# Fitting a nanobody to a charged face of an ArsR-family regulator

The site on this ArsR-family transcriptional regulator from Corynebacterium mixes opposite charges with greasy side chains. Acidic residues project from a helix, while the neighboring strands and loops carry arginines, a lysine and aromatic rings. A binder has to cover the nonpolar parts without stranding a charge away from water.

Target sequence: MPSAVLADAQNHKASQLFKILGDPTRLHLLYLIANETRSRLCCVDLSESLNISAPTVTHHMKKLEAVNLVFRRKHGKWTFYEVNRTEFNKINKLVNTL

Starting nanobody: QVQLVESGGGLVQAGGSLRLSCAASGSTFSDYNMGWYRQAPGKQRDFLAVIGSKGVTYYADSVKGRFTISRDNAKNTAYLQMNSLKVEDTAVYYCAASEFGRGPDLYWGQGTQVTVSS

In silico complex, binder last:
Amino acid sequence: MPSAVLADAQNHKASQLFKILGDPTRLHLLYLIANETRSRLCCVDLSESLNISAPTVTHHMKKLEAVNLVFRRKHGKWTFYEVNRTEFNKINKLVNTL
Amino acid sequence: QVQLVESGGGLVQAGGSLRLSCAASGSTFSDYNMGWYRQAPGKQRDFLAVIGSKGVTYYADSVKGRFTISRDNAKNTAYLQMNSLKVEDTAVYYCAASEFGRGPDLYWGQGTQVTVSS
Repeated sequence: MPSAVLADAQNHKASQLFKILGDPTRLHLLYLIANETRSRLCCVDLSESLNISAPTVTHHMKKLEAVNLVFRRKHGKWTFYEVNRTEFNKINKLVNTL
Repeated sequence: QVQLVESGGGLVQAGGSLRLSCAASGSTFSDYNMGWYRQAPGKQRDFLAVIGSKGVTYYADSVKGRFTISRDNAKNTAYLQMNSLKVEDTAVYYCAASEFGRGPDLYWGQGTQVTVSS
């Protein structure tokens, strides 16, 4: 194995990101909002797609937003979500070092 | 594209009730989220409520408990039941439709005036 030992802070951050990604509902939500042809999904769209309540969607989106994996966007008082592809590229690079 | 026509507006006394209708034509109604907005003179257009194609609803805090959004897919119509009306509810009310994943409100009706008198 190449000896790429992660710095302690980087290792802790990566661990937090993987814990957040390790939820099946959050993964489904991420794949829904990452769809290029449907990039402006609101909480009602997500709720109906996964057959979960709107408060449950909001709960998961707050967790993803807190670790910079999604952006919460507004159009007037309406909210929708986008994937933070820059942050995901960092995760992809990290995984590829394994 | 979907075309929307609102009806049911008018003059009503404070404390009263009114039901707005939004008839849709031109596209498959069941593919759309339906919403209601209002615009008072000199103010920005405010979100009130939205209902998804499967019936999930979401309301602005200002109207929660007083207004109820509903839809009848067989009639291609969305409704806004407004109860306990106040003078500050006076506005032009707009129906809006959006396709799944295209943002909340892509198509607008022409609006219907609601006036609440004291």

Nothing here was measured in a lab: the structures and the changes in binding are all computer predictions. Each step mutated the running best, and residues are numbered sequentially along each chain, without an antibody numbering scheme.

## CDR2 and the acidic helix

Step 1 combined G52A and Y58N in the nanobody's CDR2. Both old residues grazed the target's V44, and the glycine also brushed E48. The pair was predicted to diminish binding. No reliable pose emerged, and such light contacts do not explain why.

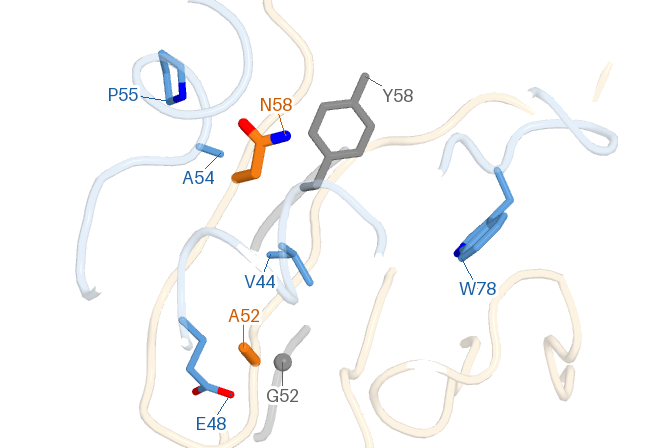
G52A and Y58N near target V44, E48 and W78, with old side chains gray, new ones orange and target residues blue. Each close-up shows one of several predicted models, with close polar atoms joined by dashes; some don't hold up in repeat predictions, and the text doesn't count them.

Step 2 tried S53I and G55P, where both original residues hydrogen-bonded to the target's E48 through their backbones and the serine added a side-chain bond. The predicted effect was harmful, and the nanobody could not be placed confidently. Proline has no backbone NH to offer a carboxylate, which may have mattered.

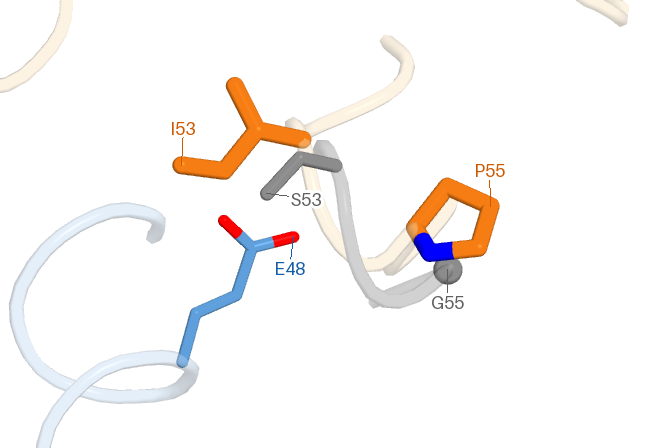
S53I and G55P beside target E48.

In step 3, N33Y replaced a CDR1 asparagine hydrogen-bonded to the target's D45, and F100L replaced a CDR3 ring lying against target R38, L41 and D45. Binding was predicted to diminish. The pose was uncertain, though tyrosine may be too bulky for that spot. The starting design remained the running best.

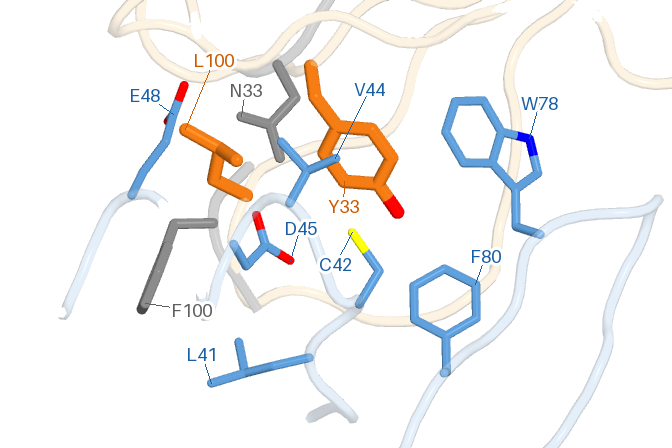
N33Y and F100L near target L41, D45 and W78.

## CDR3 and the surrounding loops

Step 4 brought Y58L, F100R and G101V. The tyrosine had only skimmed target V44, the phenylalanine had rested on R38, L41 and D45, and the glycine's backbone had bonded to R40 and D45. Together they were predicted to boost binding, and all were carried forward.

The pose shifted. The nanobody's R100 formed a salt bridge with target D45, its L58 lay against target K77, and the backbone of its V101 bonded to target S39. Framework Y37 gained a bond to the target's H75 backbone, while framework D46 lost its salt bridge to K77. Pairing arginine with an exposed acid is a plausible source of the gain, but no mutation was tested alone.

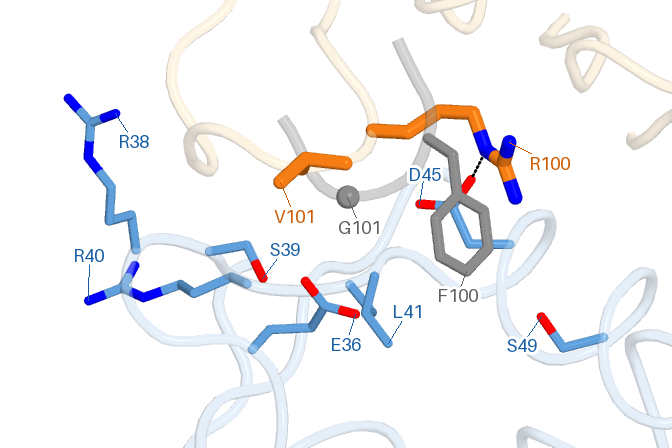
F100R and G101V among target E36, R38, S39, R40 and D45.

Step 5 paired R100T, at the arginine bridging to target D45, with D105I, at an aspartate just within reach of target R73. This was predicted to be very harmful. No dependable complex formed, perhaps because both mutations removed a charge facing its opposite.

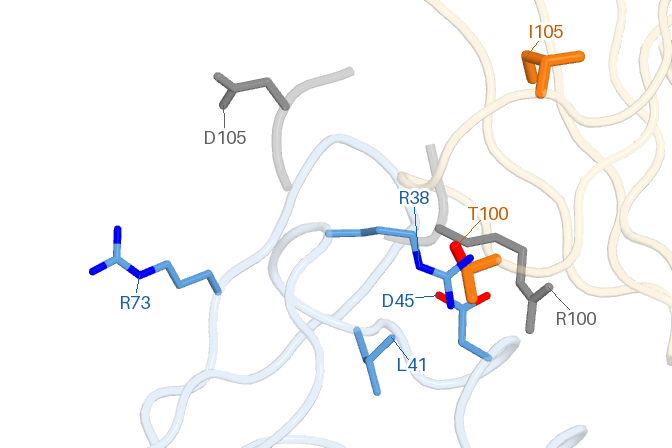
R100T and D105I near target D45 and R73.

G35A and G55V made up step 6. The first glycine sat at the edge of the target's W78, and the second bonded to E48 through its backbone. Predicted binding fell sharply, leaving the pose unresolved. Alanine may have crowded the tryptophan, or valine's branch may have strained the CDR2 turn.

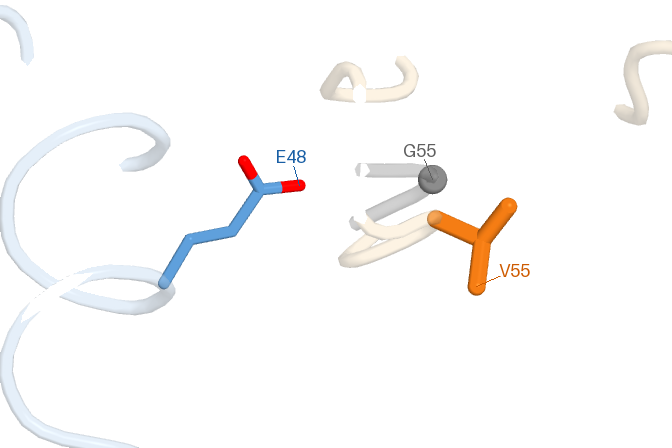
G55V beside target E48.

Step 7 introduced Y59N, at a tyrosine that brushed target K77, and L106Y, at a leucine nestled among target H75, W78 and F80. The pair was predicted to diminish binding greatly. With no trustworthy pose to inspect, one guess is that tyrosine overfilled the space between those rings.

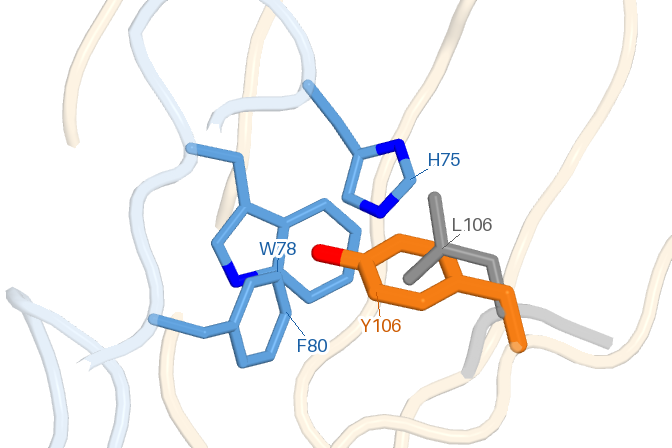
L106Y, laid onto the earlier pose, with target H75, W78 and F80.

Step 8 combined V56I, R100G and G103R. The valine had leaned on target V44 and E48, the arginine had paired with D45, and the glycine had hovered by R38, S39 and R40. The result was predicted to be strongly harmful, with no settled pose. Deleting a salt bridge and putting a positive charge beside the target's arginines could each have contributed.

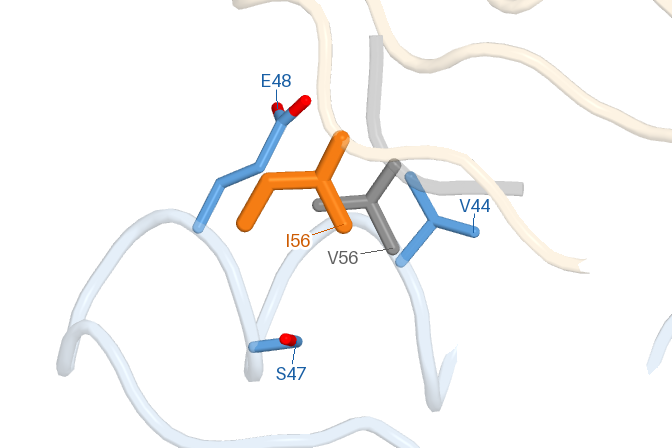
V56I near target V44, S47 and E48.

## CDR1, CDR2 and the helix surface

Step 9 made N33S and V56M. The asparagine had touched target V44 and W78 while bonding to D45, and the valine had lain on V44 and E48. These were predicted to be helpful, and the variant became the running best.

The nanobody's S33 kept the D45 bond and the W78 contact. Its M56 lay along target S47 and E48, still bonding to E48 through the backbone. Elsewhere, nanobody V50 met target V44, and nanobody D105 gained a salt bridge to target R40. Flexible, unbranched methionine may follow the helix better than valine, though the serine could equally be responsible.

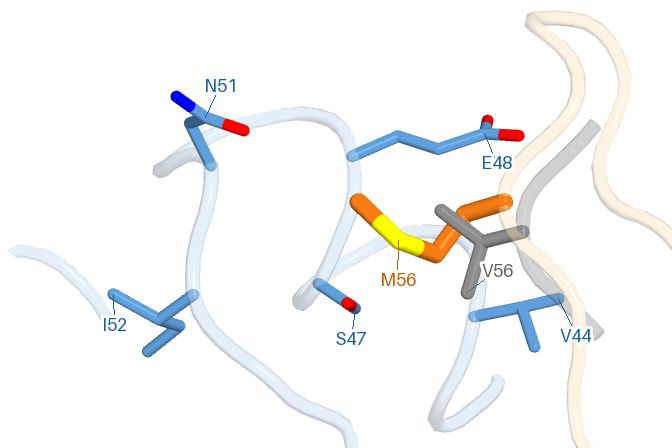
V56M near target V44, S47, E48 and I52.

In step 10, G35D changed the glycine bordering target W78, and L58K changed the leucine resting on target A54 and K77. A steep drop in binding was predicted. The placement was unreliable, but aspartate would plausibly be stranded beside the ring, and lysine would face another lysine.

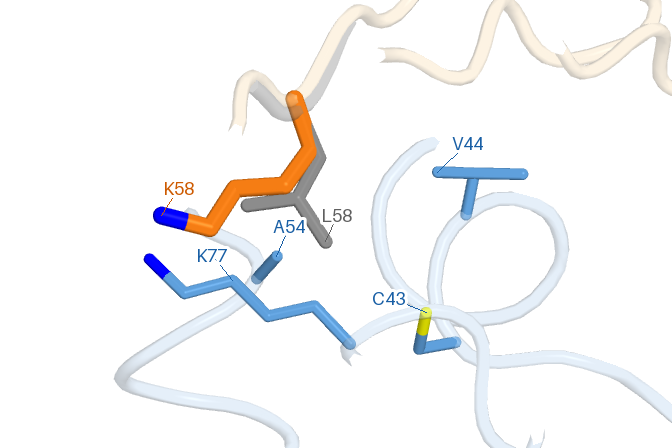
L58K, laid onto the earlier pose, near target A54 and K77.

Step 11 tested S33D, where serine bonded to target D45 and touched W78, with L58V, again at the leucine on target A54 and K77. The combination was predicted to be very harmful and yielded no convincing pose. Aspartate would probably repel D45, and valine may fall short of leucine's reach.

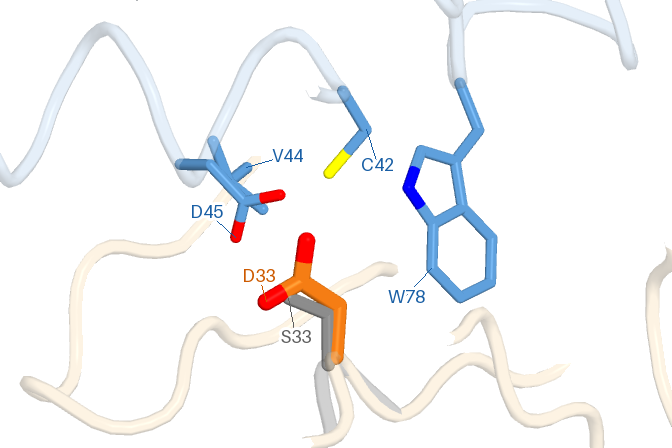
S33D, laid onto the earlier pose, near target D45 and W78.

Step 12 applied S53I and G55H, at residues whose backbones bonded to the target's E48. They were predicted to boost binding, and both were kept. The backbone bonds survived, while the nanobody's S33 lost its bond to target D45, so the contacts do not explain the gain. S53I had also appeared in step 2, which casts suspicion on that step's proline, although the rest of the design had changed too.

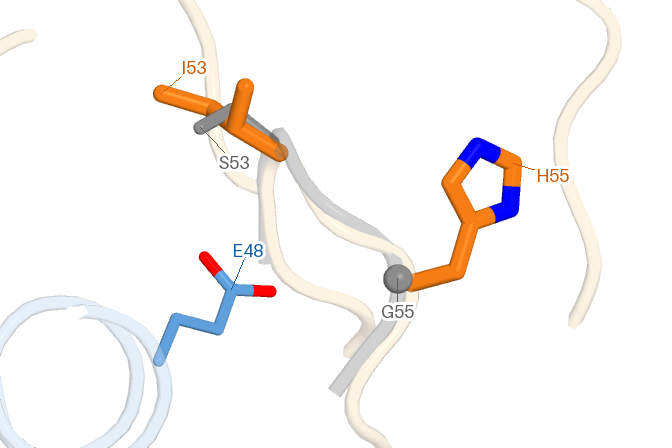
S53I and G55H beside target E48.

Step 13 joined M56I, at the methionine lying along target S47 and E48, to P104D, at a proline skirting target R38 and R40. Binding was predicted to diminish drastically, and no clear pose remained. Isoleucine's branch may fit the helix poorly, or losing proline may have loosened CDR3.

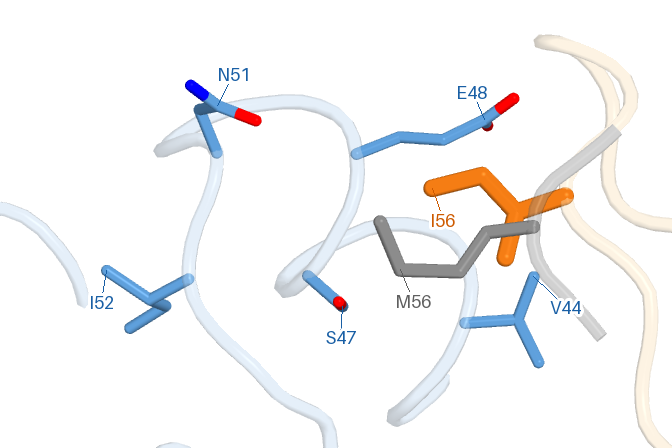
M56I near target V44, S47 and E48.

## Around the aromatic strands and the helix edge

Step 14 enlarged small residues with G52S and A97L. The glycine had grazed target V44 and E48, and the alanine W78. The prediction was a large loss of binding. The complex could not be modelled confidently, perhaps because these positions have little spare room.

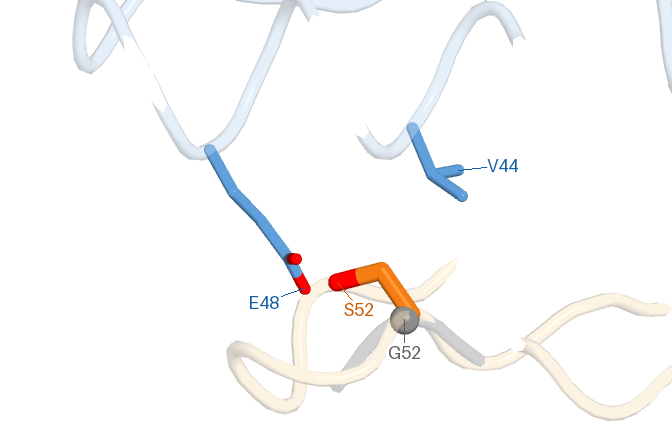
G52S, laid onto the earlier pose, near target V44 and E48.

Step 15 made G35N, G103A and D105G. The first glycine bordered target W78, and the second bonded to R38 through its backbone. The aspartate by now bridged to target R40 and R73, bonded to H75 and touched F80. The trio was predicted to be severely harmful, without a firm pose. Removing such a well-connected carboxylate is a likely cause, though not an isolated one.

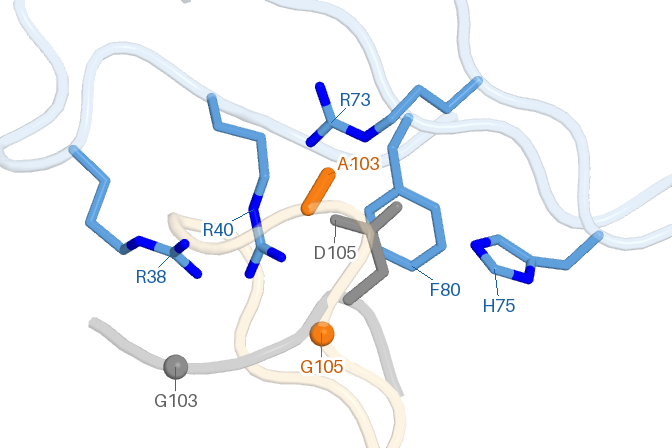
D105G and G103A, laid onto the earlier pose, near target R38, R40, R73 and H75.

In step 16, K54G removed a nanobody lysine that lay against target E48, and L58D replaced the leucine on target A54 and K77. Predicted binding dropped far below the running best, and the pose was indeterminate. Aspartate might have paired with K77, but both mutations gave up hydrocarbon surface that probably helped the fit.

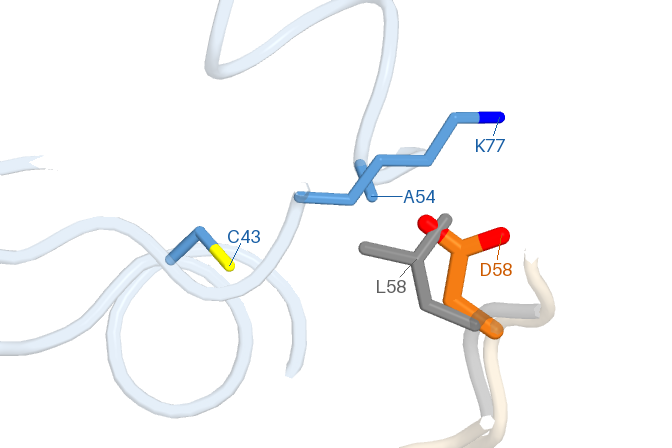
L58D, laid onto the earlier pose, near target A54 and K77.

Step 17 tried G52Y, at the glycine next to target V44 and E48, and S98R, at a serine tucked against target W78 and F80. This was predicted to diminish binding greatly. No credible pose was found, and crowding is a reasonable suspect at both sites.

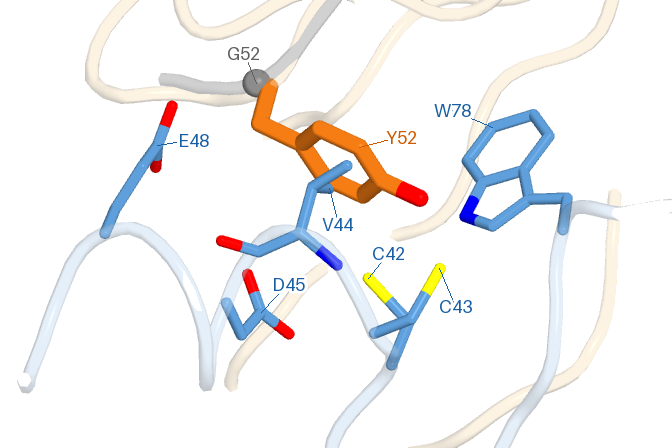
G52Y, laid onto the earlier pose, near target V44, D45 and E48.

Step 18 combined H55Y, A96S and D105L. The histidine's backbone had bonded to target E48, the alanine had brushed W78, and the aspartate had engaged R40, R73, H75 and F80. The set was predicted to be very harmful, leaving the placement in doubt. Leucine cannot balance the target's arginines, which may explain part of the loss.

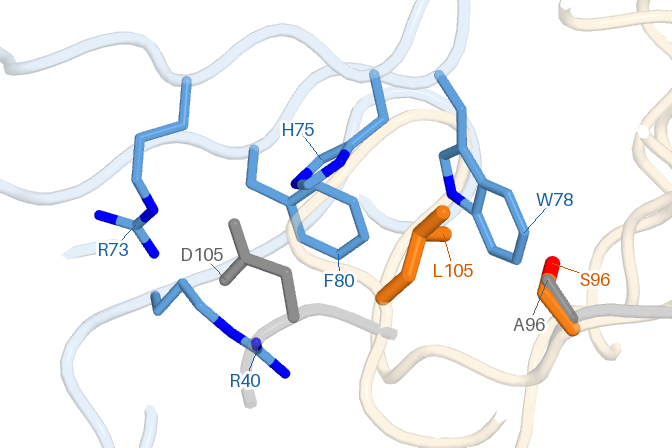
D105L and A96S, laid onto the earlier pose, near target R40, R73, H75 and W78.

## What this target wants from a binder

The best design overall came from step 12 and carried N33S, S53I, G55H, V56M, Y58L, F100R and G101V. It was predicted to bind far better than the start, with moderate confidence in the modelled interface.

Final nanobody: QVQLVESGGGLVQAGGSLRLSCAASGSTFSDYSMGWYRQAPGKQRDFLAVIGIKHMTLYADSVKGRFTISRDNAKNTAYLQMNSLKVEDTAVYYCAASERVRGPDLYWGQGTQVTVSS

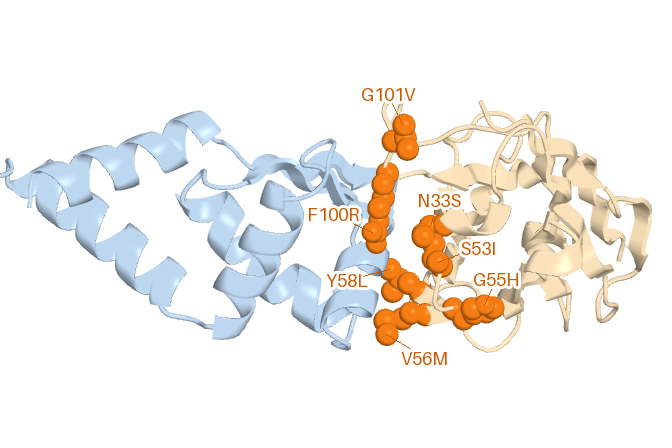
The final complex, with the target pale blue, the nanobody pale orange and side chains that differ from the start as orange spheres.

The predictions favor matched charges: nanobody R100 against target E36 and D45, nanobody D105 against target R40 and R73, and framework D61 against target K77. They also favor a CDR2 turn whose backbone, from position 53 to 56, cradles target E48.

The target's H75, W78 and F80 form the nonpolar anchor, covered by the nanobody's Y37, F47, V50 and L106, with small serines at 33 and 98. Methionine at nanobody position 56 and leucine at 58 supply further packing.

Since mutations always came in groups, the warnings are inferences. The predictions argue against enlarging the nanobody's G35, G52 or G103, putting proline at 55 or isoleucine at 56, placing like charges face to face, and stripping the charge from R100 or D105.